Nanobody variants against Helicobacter pylori ribosomal protein bL21

Target, large ribosomal subunit protein bL21: MSYAIFKHGGKQYKVVEGDIVLLDKMNKEPKALVELVEVLAVSKEGKLSCGKPFVNGAKIEAEVINEGRSKKVITFKKRRRKDSKTKRGFRRDFTRVRITKIVA

Starting nanobody, numbered sequentially along its chain: EVQLVESGGGLVQPGGSLTLSCAASGSTSNILLTAWYRQAPGKKRELVAGIFDLGITVYMDSVKGRFTISRDNAKNSVYLQMNSLRAEDTAVYYCAAVLEGGGEYKDYWGQGTLVTVSS

Predicted complex (target, then binder):
């Protein structure tokens, strides 16, 4: 089975075709097609390849499902500190995509 | 610069186990990937397993489930635990590291350690 490792938003993801992943927000509409080109490694037909740092010619095709905001980290809240502890730094906007094709 | 020194190779019976070690020295903080390659006589070098700086591991299919790559950051060492060895695993195993520095990438290679799987 083919899989790939790619980099997005300072994070690394290991995926197979069909996987659904949450990426840092890309501001795309549902059904938009996106390409992920920062591919660090690919396993295809049993053969593993790693890039230096990116595998030449490799890309991952994905389809946007939706966008949203991740669940917040639970924080201790007191009434007088709510404004000083607003949730602006604890949630990340995401783009949910389905991996459609790993091209190597 | 980084120097890589492999150890742990040897002669082992089919079904046996070996642990390979790759000790890194020098400017090791910029290592993005440490990997094991192997080359059998008359064959091209192939990537066996790798471990990225953030901990993701990758394996070629024929070793998955039998080999485990791991890292000890305190010792600047990467290990390849090889179990259920087969004759086709016979090769010289090389440790390699990919480093990033100043927007450029370089790879460094060890000298290799021989693994022979034979009755």
């Amino acid at each position: 089975m083919s899989y790939a490792i790619f980099k997005h938003g300072g994070k690394q993801y290991k995926v197979v075709e069909g996987d659904i992943v949450l990426l840092d927000k890309m501001n795309k509409e549902p059904k938009a097609l996106v390409e992920l080109v920062e591919v660090l490694a690919v396993s295809k037909e049993g053969k593993l390849s790693c890039g230096k740092p990116f595998v030449n010619g490799a890309k991952i095709e994905a389809e946007v499902i939706n966008e949203g905001r991740s669940k917040k980290v639970i924080t201790f809240k007191k009434r007088r500190r709510k404004d000083s502890k607003t949730k602006r730094g604890f949630r990340r906007d995401f783009t949910r995509v389905r991996i459609t094709k790993i091209v190597a | 610069e980084v120097q890589l020194v492999e150890s742990g190779g040897g002669l082992v019976q089919p079904g046996g186990s070996l642990t390979l070690s790759c000790a890194a020295s020098g400017s090791t903080s910029n290592i993005l990937l440490t990997a094991w390659y192997r080359q059998a006589p008359g064959k091209k070098r192939e990537l066996v397993a790798g471990i990225f700086d953030l901990g993701i591991t990758v394996y070629m299919d024929s070793v998955k489930g039998r080999f485990t790559i791991s890292r000890d950051n305190a010792k600047n060492s990467v290990y390849l635990q090889m179990n259920s060895l087969r004759a086709e695993d016979t090769a010289v195993y090389y440790c390699a590291a990919v480093l990033e520095g100043g927007g450029e990438y370089k790879d460094y290679w060890g000298q290799g350690t021989l693994v022979t799987v034979s009755s």

Every structure and binding outcome described here is computed rather than measured.

1. What happens when the starting nanobody takes L to F at position 32 in CDR1 and Y to W at position 105 in CDR3? Prediction: The candidate is expected to be a stronger binder. L32 only grazes target P53, whereas the larger F32 rests against hydrophobic target L40. Both rings at 105 lie against target K52 and P53. The two mutations carry forward, and this candidate becomes the reference.

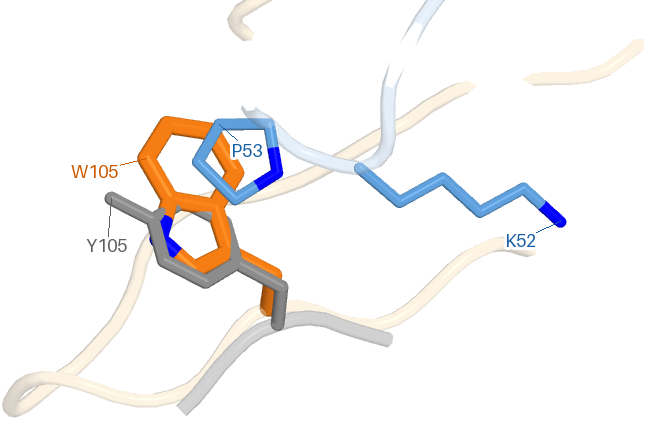
Y to W at position 105 beside target K52 and P53, with the old side chain gray, the new one orange and target residues blue. Here and below, any dashes link polar atoms that lie close in one sampled model; only those that persist from model to model count as bonds in the text.

2. How do D to N at position 53 in CDR2 and W to L at position 105 compare with the reference? Prediction: Together they are expected to reduce affinity. N53 keeps the hydrogen bond to target Q12, and L105 still meets target K52 and P53. The partners are unchanged, so the smaller surface at 105 or the lost charge at 53 may be responsible.

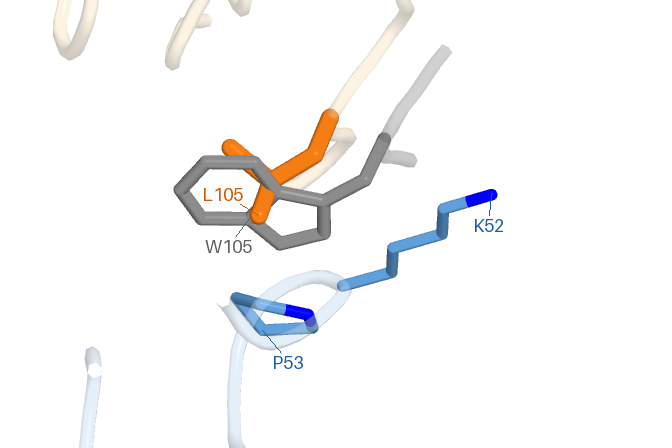
W to L at position 105, with target K52 and P53.

3. What if F to N at position 32 accompanies D to N at position 53? Prediction: A weaker binder is expected. The small, polar N32 loses the packing against target L40, while N53 still hydrogen bonds to target Q12. The missing hydrophobic contact is a plausible cause, though neither mutation is tested alone.

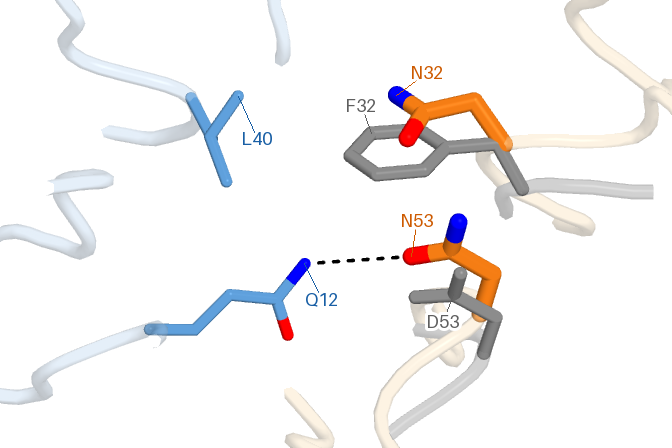
F to N at position 32 and D to N at position 53, with target Q12 and L40.

4. What follows from L to F at position 54 in CDR2 and D to Y at position 107 in CDR3? Prediction: This candidate is expected to be a far stronger binder. L54 meets only target Q12, while F54 also reaches target I5 and L40. Y107 stays against target K52 but gives up the salt bridge. Binder F52 loses target I5, and binder D53 loses its bond to target Q12. Added nonpolar burial may outweigh these losses. Both mutations enter the reference.

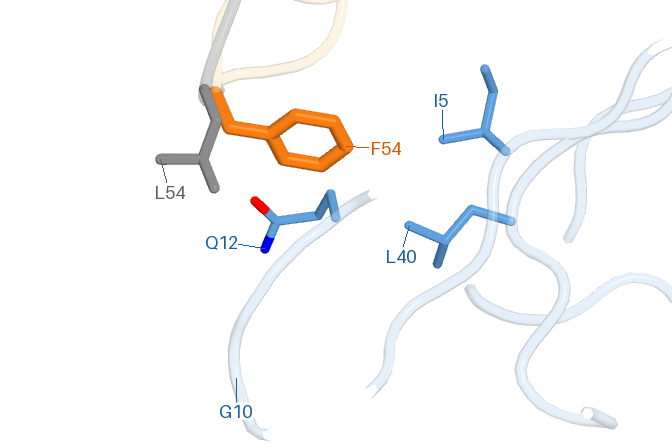
L to F at position 54, with target I5, G10, Q12 and L40.

5. What does F to L at position 32 do alone? Prediction: It is expected to reduce affinity. F32 now lies against target L40 and P53, whereas leucine holds no steady contact. Binder W105 gains target L40 and G51, and binder Y107 bonds to the G51 backbone, but these apparently cannot replace the ring. F32 stays.

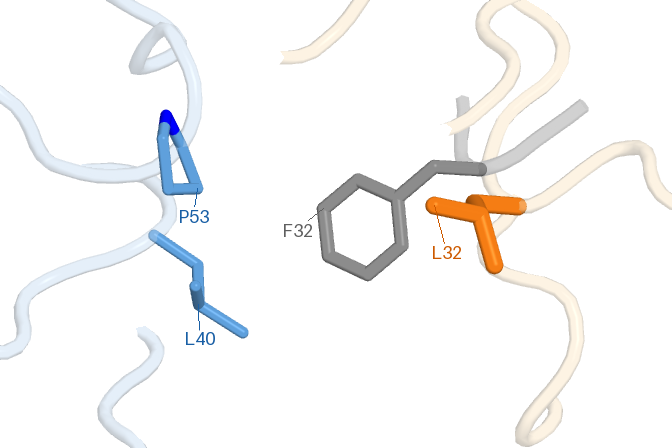
F to L at position 32, with target L40 and P53.

6. How does CDR3 respond to G to S at position 103 and W to Y at position 105? Prediction: Affinity is expected to stay about the same. G103 has no steady partner, and serine only brushes target K52 and P53. Y105 packs against both, suggesting that either aromatic ring serves. Binder D61 loses its backbone hydrogen bond with target G46. The reference stands.

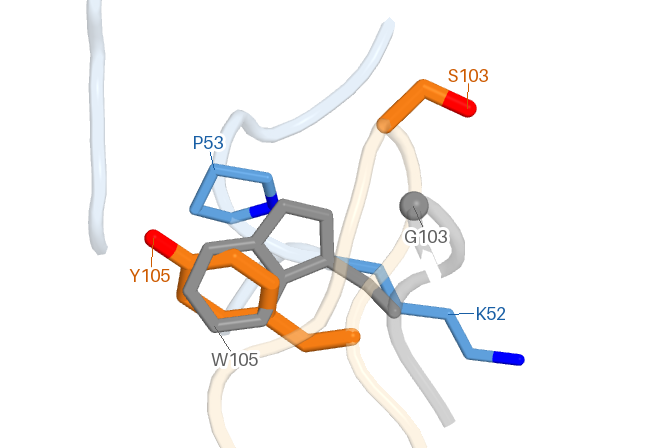
W to Y at position 105 and G to S at position 103, with target K52 and P53.

7. What comes of T to I at position 28 in CDR1 with F to L at position 54? Prediction: The result is expected to be a weaker binder. Neither residue at 28 steadily touches the target. L54 keeps target Q12 but loses I5 and L40, while binder F52 picks up target I5 and Q12 and binder D53 bonds to Q12. The pairing leaves each mutation's share unclear.

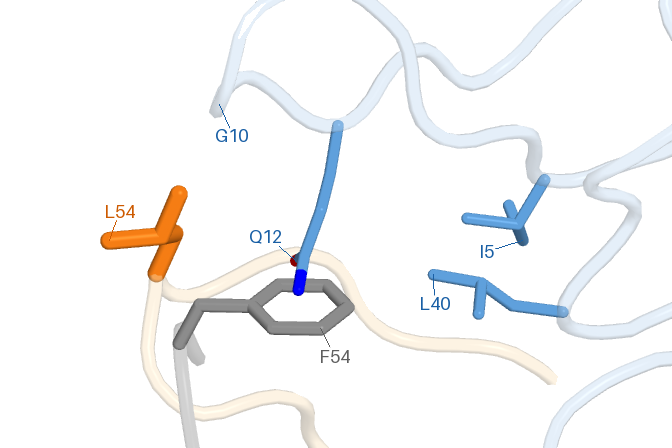
F to L at position 54, with target I5, G10, Q12 and L40.

8. What is the effect of F to Y at position 54? Prediction: This mutation is expected to reduce affinity greatly. Y54 retains target Q12 but leaves I5 and L40. Binder D53 regains its bond to target Q12, and binder I56 meets target Y13. A hydroxyl at the tip of this long ring may fit poorly against the nonpolar patch, although the contacts alone do not explain so large an effect.

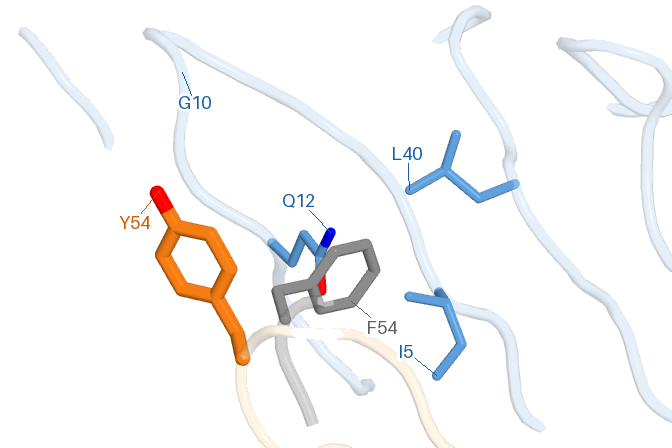
F to Y at position 54, with target I5, G10, Q12 and L40.

9. Where does Y to S at position 107 leave the design? Prediction: It is expected to be a comparable binder. Serine hydrogen bonds to target K52 where tyrosine packs against it. Binder V98 now packs against that lysine, and binder D61 loses its backbone bond with target G46. These exchanges may roughly balance, and the reference keeps Y107.

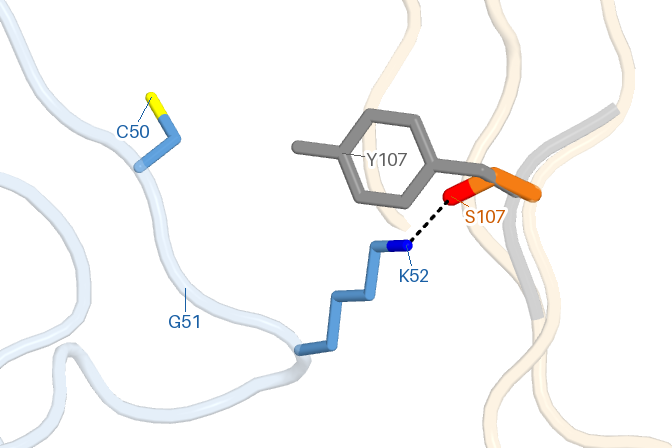
Y to S at position 107, with target C50, G51 and K52.

10. What about L to N at position 33 in CDR1 and F to Y at position 52 in CDR2? Prediction: A far weaker binder is expected. In the reference, L33 touches target C50, and F52 covers target L40 and A41. The candidate cannot be placed reliably on the target, so its contacts are unknown. Added polarity at either hydrophobic site could be the cause.

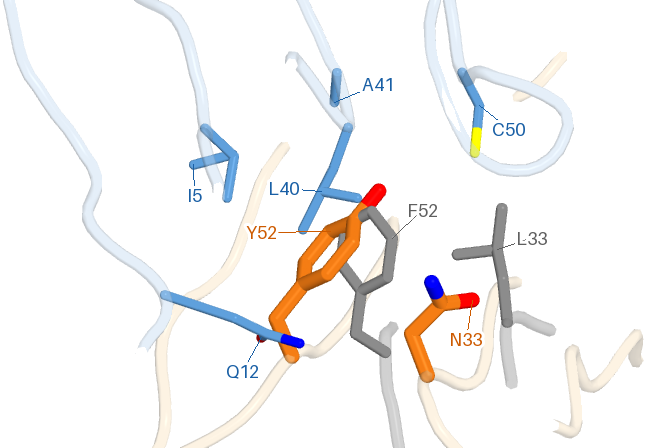
F to Y at position 52 and L to N at position 33, with target I5, Q12, L40, A41 and C50.

11. How do L to M at position 33 and F to L at position 54 fare? Prediction: They are expected to reduce affinity sharply. M33 still touches target C50, but binder framework residue L47 loses target S49. L54 gives up target I5 and L40, as binder F52 gains target I5 and Q12 and binder D53 bonds to Q12. The longer, more flexible methionine may fit less well, though its effect is not isolated.

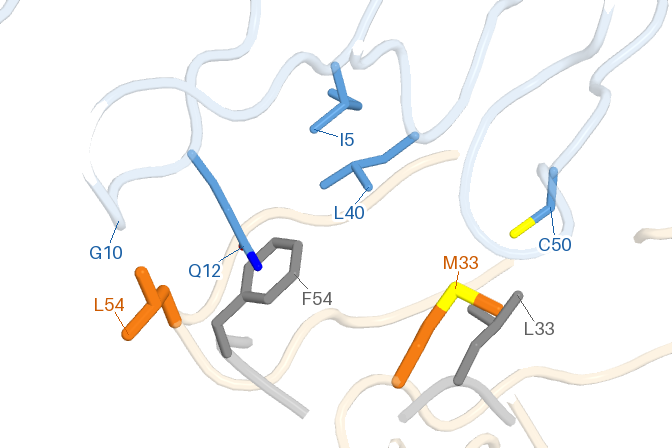
F to L at position 54 and L to M at position 33, with target I5, G10, Q12, L40 and C50.

12. What does V to L at position 98 in CDR3 do? Prediction: It is expected to enhance affinity. Valine just skims target G51, while leucine packs against target K52 and P53, and binder Y107 gains a hydrogen bond to the target G51 backbone. The extra carbon probably brings the proline ring and the lysine's nonpolar stem within reach. L98 joins the reference.

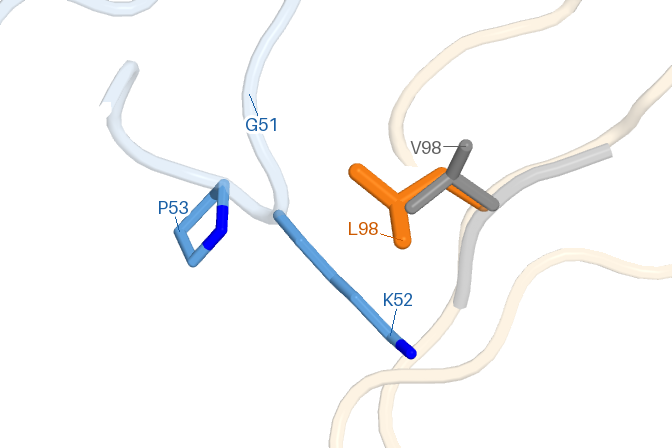
V to L at position 98, with target G51, K52 and P53.

13. What results from F to N at position 54 and Y to F at position 107? Prediction: The candidate is expected to be a weaker binder. N54 keeps only target Q12. F107 stays against target K52 but, lacking the hydroxyl, loses the bond to target G51. Either loss may matter, even though binder F32 and D53 gain target Q12 and binder F52 gains target I5.

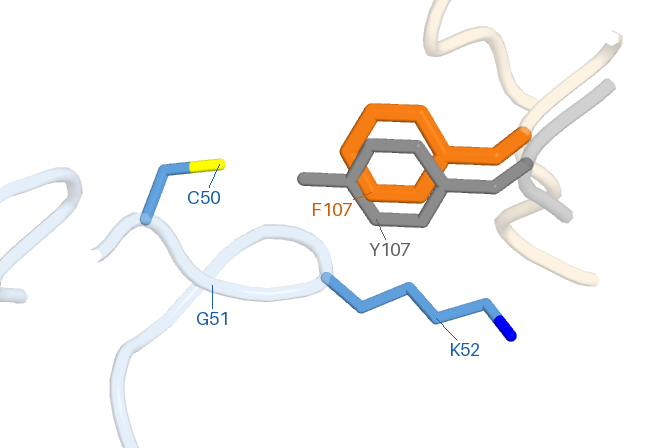
Y to F at position 107, with target C50, G51 and K52.

14. What if CDR2 takes F to Q at position 54 and I to F at position 56? Prediction: Little change in affinity is expected. Q54 trades packing with target I5 and L40 for hydrogen bonds to the backbone of target G10 and Q12. F56 keeps target K14 and swaps I5 for Q12. Binder F52, D53 and M60 gain target I5, Q12 and L48, respectively, while binder D61 leaves target G46. Gains and losses seem to cancel, and neither mutation is kept.

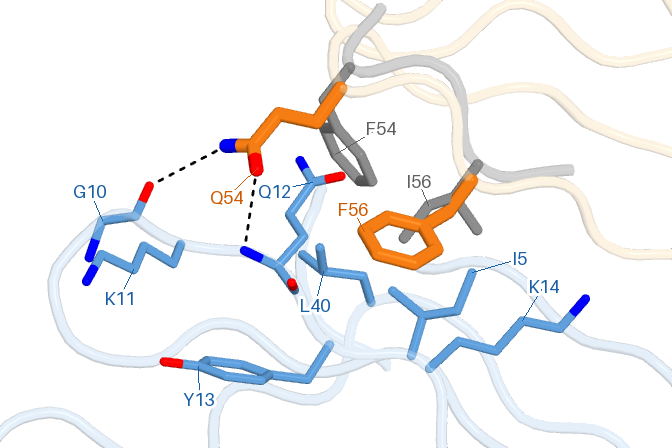
F to Q at position 54 and I to F at position 56, with target I5, G10, K11, Q12, Y13, K14 and L40.

15. How does F to L at position 54 fare by itself? Prediction: A similarly strong binder is expected. L54 loses target I5 and L40, and binder D61 loses its bond with target G46. Binder F52, D53 and I56 may compensate by engaging target I5, Q12 and Y13, respectively. This hints that the partner mutations matter in candidates 7 and 11, although those lack L98. The reference retains F54.

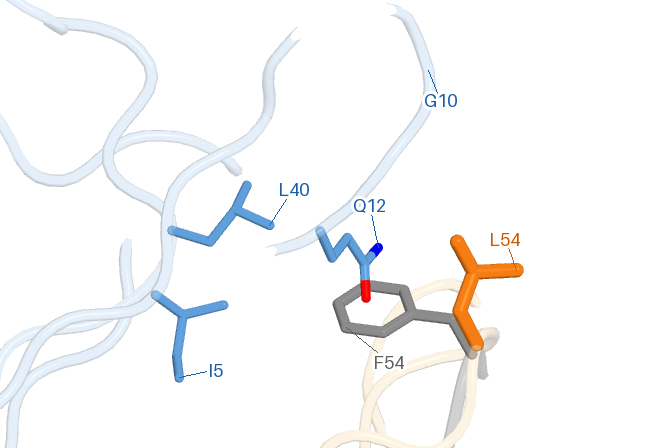
F to L at position 54, with target I5, G10, Q12 and L40.

16. What do F to H at position 54 and Y to I at position 59 do in CDR2? Prediction: Affinity is expected to be about unchanged. H54 meets only target Q12, with the same surrounding shifts as in candidate 15. I59 preserves the hydrogen bond to target Y3, presumably because it runs through the backbone. Neither mutation is carried forward.

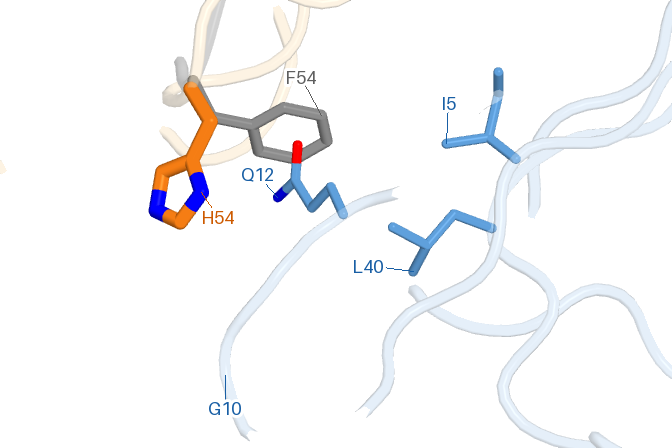
F to H at position 54, with target I5, G10, Q12 and L40.

The best design overall is candidate 12, carrying F32, F54, L98, W105 and Y107. Its interface is modelled with confidence, and it is expected to be a far stronger binder than the start.

Its sequence: EVQLVESGGGLVQPGGSLTLSCAASGSTSNIFLTAWYRQAPGKKRELVAGIFDFGITVYMDSVKGRFTISRDNAKNSVYLQMNSLRAEDTAVYYCAALLEGGGEWKYYWGQGTLVTVSS

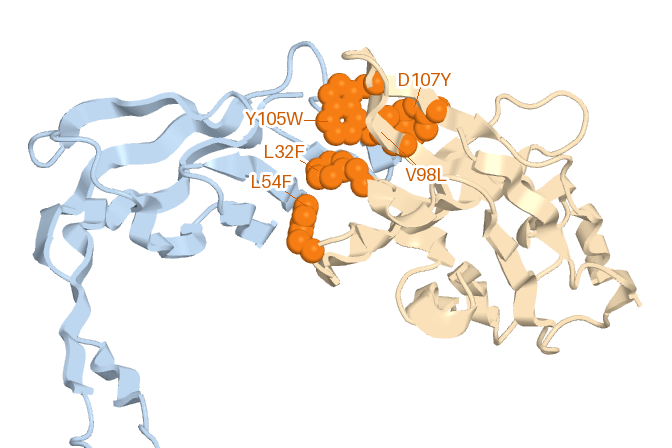
The whole final complex, with the target pale blue, the binder pale orange and side chains that differ from the start as orange spheres.

The predictions favor hydrophobic cover over the target's strands. Binder F32, F52 and F54 surround target L40, binder I56 and V58 meet target I5, and binder L33 and L47 share target C50. Backbone hydrogen bonds link binder positions 57, 59 and 61 to target K14, Y3 and G46. Phenylalanine is preferred to leucine at 32. At 54, leucine can match phenylalanine in the final design, as can glutamine or histidine with their partner mutations.

Against the target's G51 to P53 loop, the predictions favor leucine over valine at binder position 98, an aromatic ring at 105, and a hydroxyl-bearing tyrosine or serine at 107. They argue most clearly against tyrosine at 54. Evidence from paired mutations also advises against asparagine at 32 or 53, asparagine or methionine at 33, tyrosine at 52 and leucine at 105.